# A nanobody on the helices of an HPt domain

How does a binder grip a surface that is partly oily and partly charged? Burying a nonpolar side chain is usually favorable, but burying a polar one strips away water that a partner must replace. The helical site on the HPt domain-containing protein from Ruegeria profundi poses this problem, with phenylalanines and leucines lying close to acidic and small polar residues.

Target: MADLPLDADIFDTLQDTMGEGFVEDLVNTFLEEAPGLIKEMKAAMVVGDADKFRRGAHSLKSNANVFGATDLAKQARQLELGGLNSDNGPQIEALEDRYAEASAALIEWRDG

Starting nanobody: EVQLVESGGGLVQAGGSLRLSCVASGIIGRLLAAAWYRQPPGNERDWVATIARDRTNYADSVKGRFTVSRDNAKNTLYLQMNSLEPEDTATYYCWDFFNQIWGQGTLVTVSS

This is the structural model for those sequences.
Amino acid sequence: MADLPLDADIFDTLQDTMGEGFVEDLVNTFLEEAPGLIKEMKAAMVVGDADKFRRGAHSLKSNANVFGATDLAKQARQLELGGLNSDNGPQIEALEDRYAEASAALIEWRDG
Amino acid sequence: EVQLVESGGGLVQAGGSLRLSCVASGIIGRLLAAAWYRQPPGNERDWVATIARDRTNYADSVKGRFTVSRDNAKNTLYLQMNSLEPEDTATYYCWDFFNQIWGQGTLVTVSS
């Protein structure tokens, strides 16, 4: 069984509960907003705004959990808990990789 | 900390109107996808309405009488309730899909 970017139990339950049309709206909202959250976290790193960094990570974690994007949520949680530190560069790169995986899976579901 | 605060509940005569508000304070997640639920006295919490992007959906029992709307600039969700009936008596809650949090509720009592 291949690893999936989305937890099927969580994602299928979301669809069963809310319907495909609404889930498409959630997906489109996430895809529109999540890049801005990551950009805000990067900007917060540059100026040393620990609160804004943590808030962005928290938002991305919560958003990822809606869809069962568990690996993305775990990476976001690590950033939320750890805050600003010397490891943030590689941590943000990992976050972006997890986002790319999750977003691709969501787009494939929506379009395919 | 993000909190949702409902307001606008109260005592109203059957046939009357109320407008409920749900304000997200401390904005980590905006109210991009949200819902109203209600819990009649002694009963389970029932879905009332949802909004995401331009899509709105309503429970059959409120369709045509209730309207959900959102003011993004104020990060506020509204529920306009018209033609109220005693069966609408309940504590009304808002739910934020992306932050996965409930408000504390606001009581609406509709007297005959």

Every structure here, and every judgment that binding rises or falls, comes from computation rather than measurement. Residues are numbered sequentially along each chain, not by an antibody scheme. Each trial mutates the incumbent, the best nanobody so far.

At the start, the binder's CDR1 loop meets target Thr29 and Glu33, while CDR2 covers target Phe22 and pairs arginines with target Asp25 and Glu32. In CDR3, Phe98 lies against target Leu26, Thr29, Phe30, Asn63 and Phe67.

## Across the three loops

Q: Is Arg30 to Tyr in CDR1, with Gln100 to Arg in CDR3, a predicted upgrade over the starting design?

A: No, it's a downgrade. Arg30 forms a salt bridge with target Glu33, and Gln100 rests on target Val66. Tyrosine cannot supply that charge, and arginine brings one to a nonpolar neighbor. Either could matter, but the variant has no reliable pose to inspect.

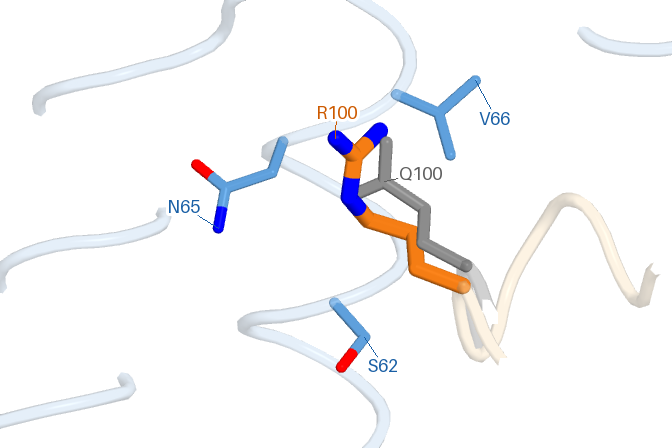
Gln100 to Arg near target Ser62, Asn65 and Val66, with the old side chain gray, the new one orange and target residues blue. Only one of the repeated predictions is pictured each time, with dashes for its possible hydrogen bonds; the text counts only contacts that most of the models share.

Q: With Ala52 to Val in CDR2 and Phe97 to Ile in CDR3, is predicted binding stronger or weaker?

A: Stronger. Ala52 touches only target Phe22, whereas valine also reaches target Asp25 and Leu26. Phe97 lies on target Met18 and Phe22, whereas isoleucine merely grazes target Met18, Leu26 and Val66. Binder Asn57 also settles onto target Phe22. Better filling around that ring may explain the gain, though neither mutation can claim it alone. Both carry forward.

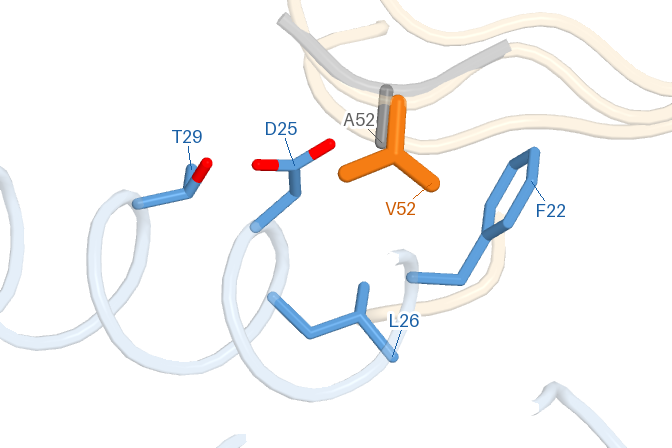
Ala52 to Val beside target Phe22, Asp25, Leu26 and Thr29.

Q: True or false: Val52 to Phe with Gln100 to Phe would cost the binder some predicted binding.

A: True, and the loss is large. Val52 fits against target Phe22, Asp25 and Leu26, while Gln100 now only brushes target Val66. An aromatic ring may be too much for the space at 52, but with two mutations and no trustworthy pose, that remains a guess.

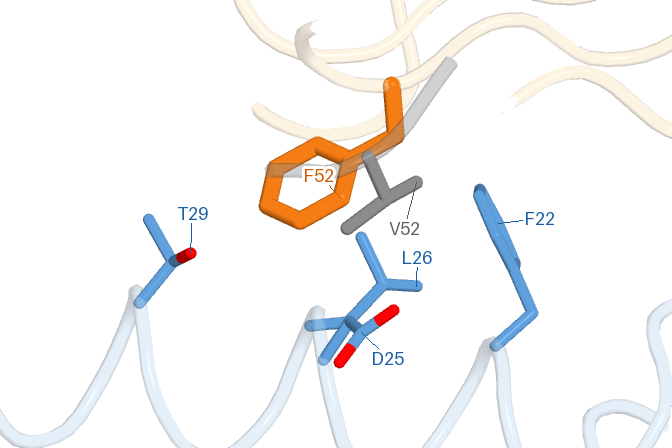
Val52 to Phe among target Phe22, Asp25, Leu26 and Thr29.

Q: Does Asn99 to Gln, in CDR3, hurt predicted binding?

A: No, it helps. Asparagine hardly reaches target Ser59 and Ser62. Glutamine carries the same amide one carbon farther out and forms a hydrogen bond with target Ser59. The extra reach is the likely benefit, and Gln99 joins the incumbent.

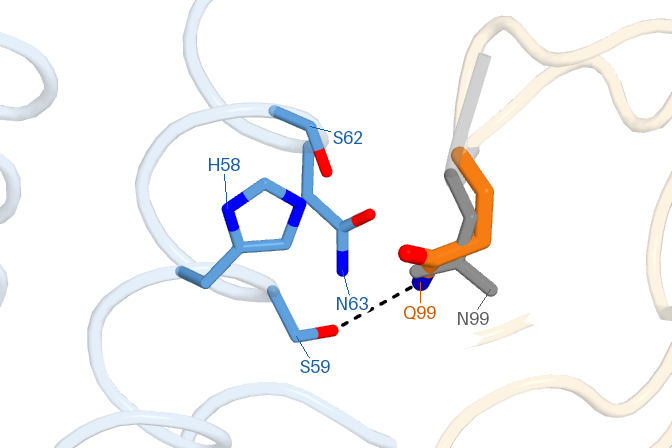
Asn99 to Gln near target His58, Ser59, Ser62 and Asn63.

## CDR2, facing target Phe22 and Asp25

Q: Briefly, what does binder Arg55 to Val do to predicted binding?

A: It impairs it badly. The arginine lies along target Gly21 and Phe22, donates a hydrogen bond to that glycine's backbone, and forms a salt bridge with target Asp25. Valine keeps only the contact with the ring. Elsewhere, binder Gln99 loses its hydrogen bond, binder Arg53 leaves target Asp25 and pairs with target Glu33, and binder Ile97 packs more closely. The gains apparently cannot replace the lost polar bonds.

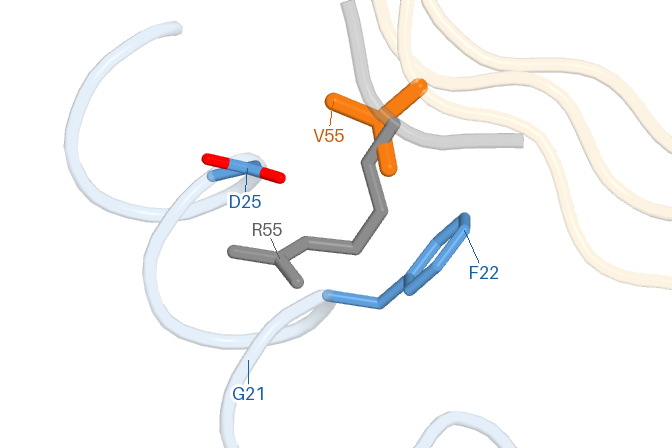
Binder Arg55 to Val beside target Gly21, Phe22 and Asp25.

Q: Is Thr50 to Val an upgrade over the incumbent in modelled binding?

A: No, it's a downgrade. Trading a hydroxyl for a methyl keeps the contact with target Phe22 and adds target Met18, while binder Ile97 gains target Val66. But binder Arg55 loses its hydrogen bond to target Gly21, which may outweigh the added packing.

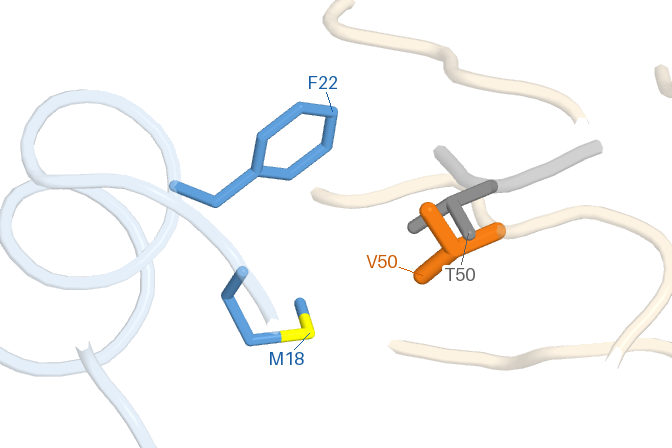
Thr50 to Val next to target Met18 and Phe22.

Q: Pick the word for predicted binding after Thr50 to Asp with Val52 to Ile: stronger or weaker?

A: Weaker, by a wide margin. Isoleucine touches the same three target residues as valine, but aspartate nearly loses threonine's contact with target Phe22. Despite some new packing elsewhere, binder Arg53 and Arg55 lose their hydrogen bonds to target Thr29 and Gly21, respectively. A carboxylate may sit poorly beside the ring, or isoleucine may crowd the loop.

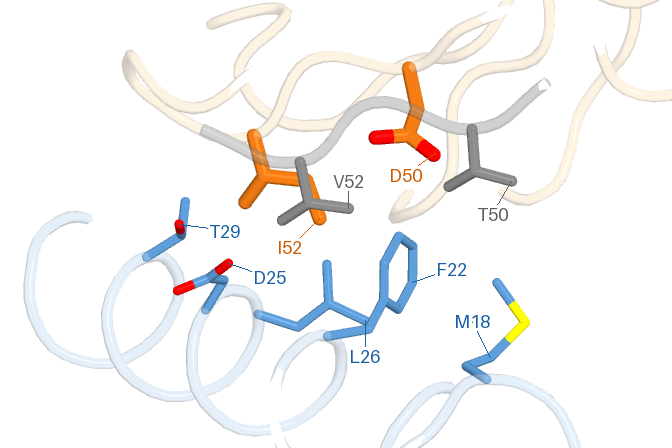
Thr50 to Asp and Val52 to Ile near target Met18, Phe22, Asp25, Leu26 and Thr29.

Q: True or false: binder Arg55 to Lys would give up some computed binding.

A: True, binding is lost, though less than with valine. Lysine preserves the salt bridge, the backbone hydrogen bond and the contact with target Phe22, but no longer packs against target Gly21. Charge seems to do part of the job, with arginine's broad, flat tip adding a better fit.

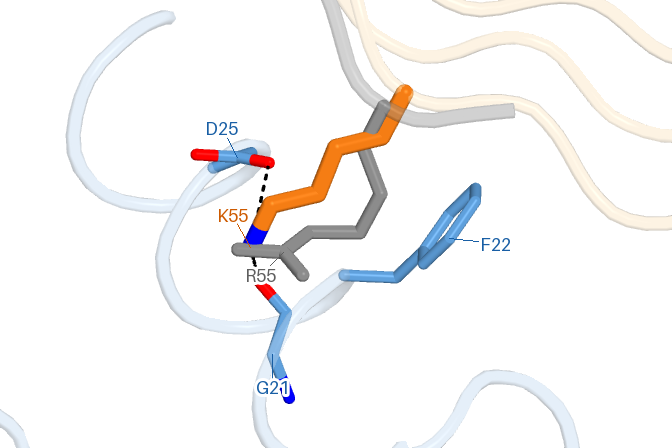
Binder Arg55 to Lys beside target Gly21, Phe22 and Asp25.

Q: Does Thr56 to Ile hurt the binder's predicted binding?

A: Yes, it hurts. Both side chains only skim target Phe22, so the contacts offer no explanation.

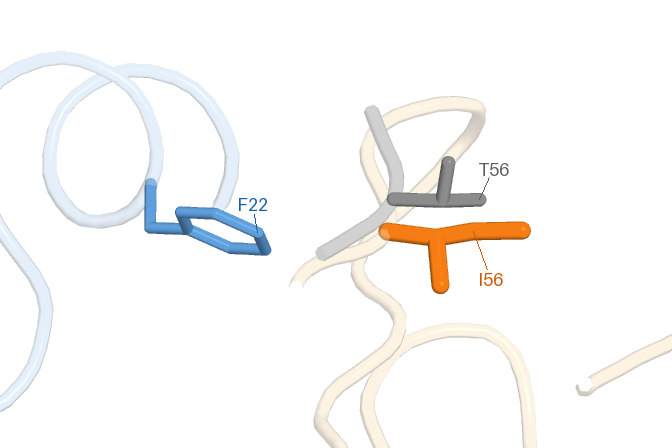
Thr56 to Ile near target Phe22.

Q: In brief, how does binder Arg55 to Pro affect expected binding?

A: It impairs it severely. Proline has neither charge nor a hydrogen to donate, and arginine's interactions dwindle to a faint touch on target Asp25. Binder Arg53 also loses its hold on target Asp25 and Thr29, although CDR3 gains some packing. Like valine, proline appears too short and too nonpolar for this job.

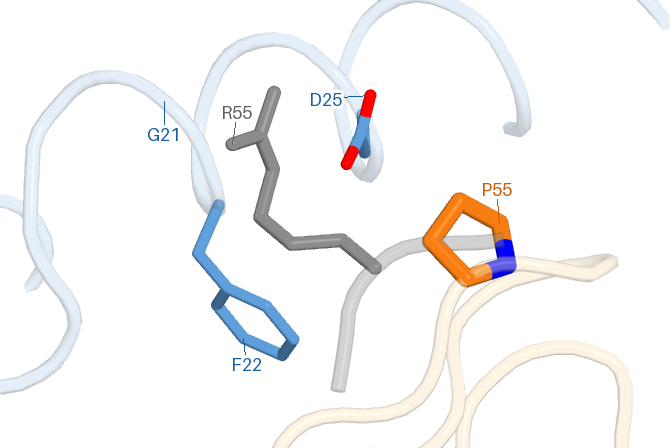
Binder Arg55 to Pro beside target Gly21, Phe22 and Asp25.

## CDR1 and CDR3

Q: Is Ala33 to Val, in CDR1, a predicted upgrade over the incumbent?

A: No, it's a large downgrade. Alanine scarcely meets target Leu26, while valine presses on both target Leu26 and Thr29. Meanwhile binder Arg53 comes away from target Asp25. The added bulk may disturb the neighboring fit, so more contact need not mean better binding.

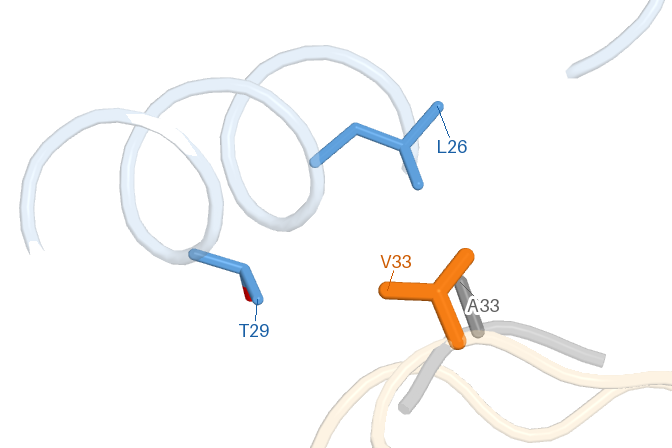
Binder Ala33 to Val against target Leu26 and Thr29.

Q: With Ala33 to Pro and Gln99 to Val, is modelled binding stronger or weaker?

A: Much weaker. Proline makes firmer contact with target Leu26 than alanine does, but it also constrains the backbone. Valine gives up the hydrogen bond to target Ser59 and only grazes target His58, Ser62 and Asn63. A poor fit at 33 and lost reach at 99 are both plausible causes.

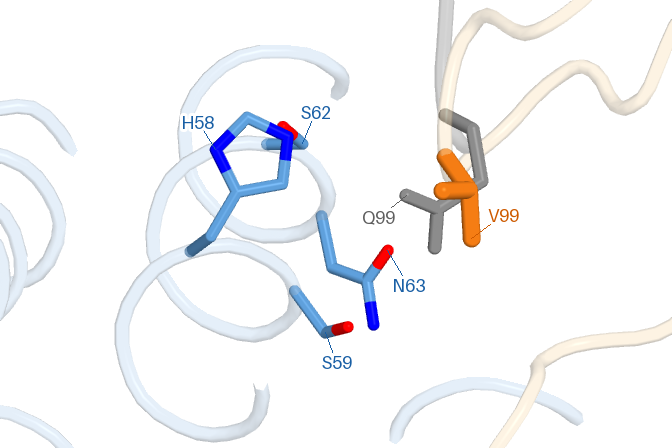
Gln99 to Val near target His58, Ser59, Ser62 and Asn63.

Q: True or false: Ile27 to Leu in CDR1, with Ile97 to Phe in CDR3, would cost some predicted binding.

A: True, binding is lost. Either residue at 27 just brushes the target's own Arg55. Restoring Phe97 turns isoleucine's light touches into packing on target Met18, yet binder Arg55 again loses its hydrogen bond to target Gly21. That may be the cost, though we cannot assign it to one mutation.

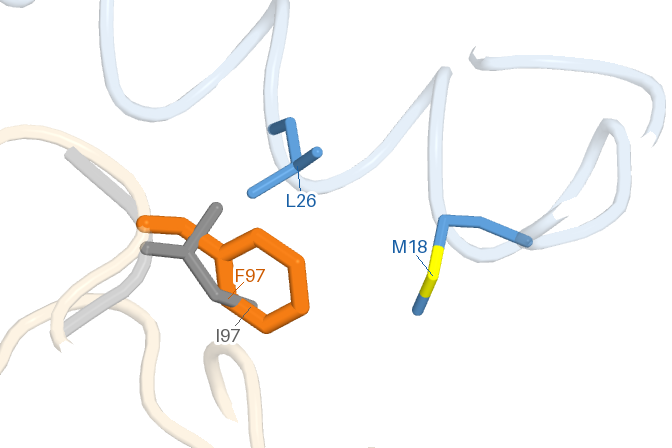
Ile97 to Phe near target Met18 and Leu26.

Q: Does Gln99 to Met hurt computed binding?

A: No, it helps. Methionine replaces the hydrogen bond to target Ser59 with packing against the same residue. This suggests that reach matters more here than polarity, consistent with the shorter asparagine and valine. Methionine may also be cheaper to bury than an amide. Met99 carries forward.

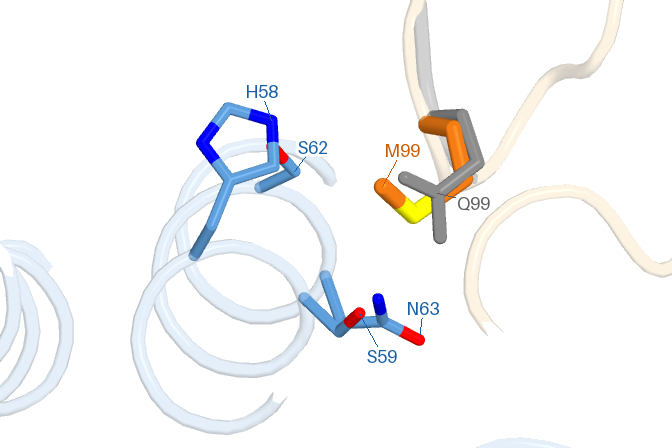
Gln99 to Met near target His58, Ser59, Ser62 and Asn63.

Q: Briefly, what do Asn57 to Asp in CDR2 and Gln100 to Phe in CDR3 do to predicted binding?

A: They improve it. Aspartate keeps asparagine's contact with target Phe22. Where glutamine only brushes target Val66, phenylalanine spreads over target Ser62, Asn65 and Val66, and binder Phe98 now reaches that valine too. The ring's wider coverage is the likelier cause, though it is not isolated. Its presence here also points suspicion at Phe52 in the earlier pairing. Both mutations join the incumbent.

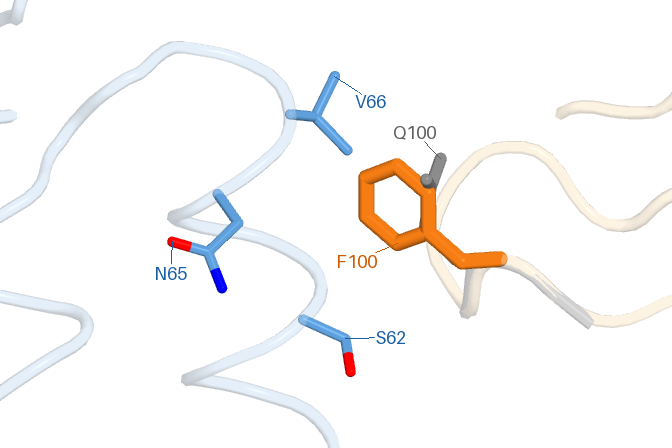
Gln100 to Phe beside target Ser62, Asn65 and Val66.

Q: Is Leu32 to Phe, in CDR1, an upgrade over the incumbent in predicted binding?

A: No, it's a downgrade. Leucine lies against target Thr29 and Glu33, while phenylalanine keeps only the threonine. Binder Ile28 gains target Leu37, but the rigid ring seems to suit this spot less well than leucine's branched chain.

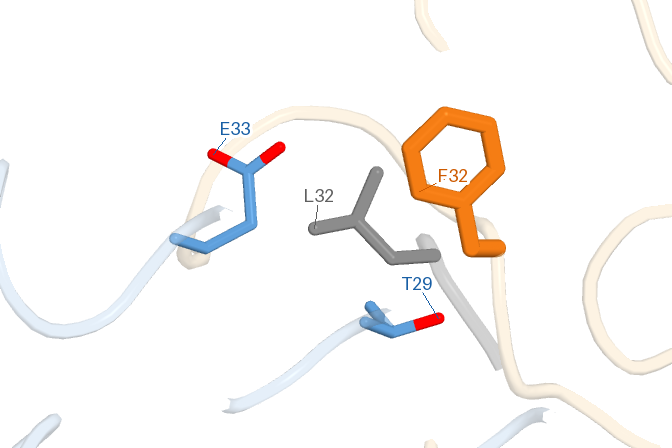
Binder Leu32 to Phe near target Thr29 and Glu33.

## The whole interface

The best design overall carries Ala52 to Val, Asn57 to Asp, Phe97 to Ile, Asn99 to Met and Gln100 to Phe. It is predicted to bind far better than the start, with a confidently modelled interface.

Final nanobody: EVQLVESGGGLVQAGGSLRLSCVASGIIGRLLAAAWYRQPPGNERDWVATIVRDRTDYADSVKGRFTVSRDNAKNTLYLQMNSLEPEDTATYYCWDIFMFIWGQGTLVTVSS

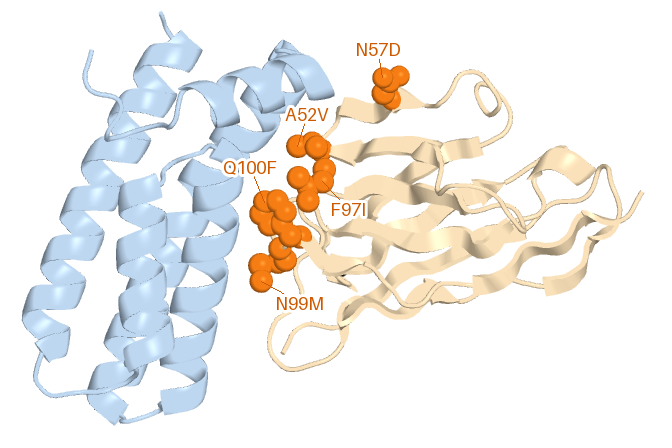
The final complex, with the target pale blue, the binder pale orange and side chains that differ from the start as orange spheres.

So what does this target want? The predictions favor nonpolar coverage by CDR3: a long side chain at 99 to reach target Ser59, and a ring at 100 over target Val66, beside the broadly contacting but untested Phe98. Around target Phe22, they favor modest side chains, binder Thr50 and Val52. The best design also has Asp57 and Ile97, although these, like Val52 and Phe100, are tested only in pairs.

At the acidic residues, the predictions favor arginine, most clearly binder Arg55, which engages both target Asp25 and the backbone of target Gly21. Binder Arg30 and Arg53 supply the other salt bridges, to target Glu33 and Glu32.

The modelled outcomes argue against shortening or neutralizing binder Arg55, enlarging binder Ala33 or Leu32, making binder Thr50 or Thr56 more oily and, less certainly, going beyond valine at 52. Added packing tends to be a poor bargain when it loosens the hold of the CDR2 arginines.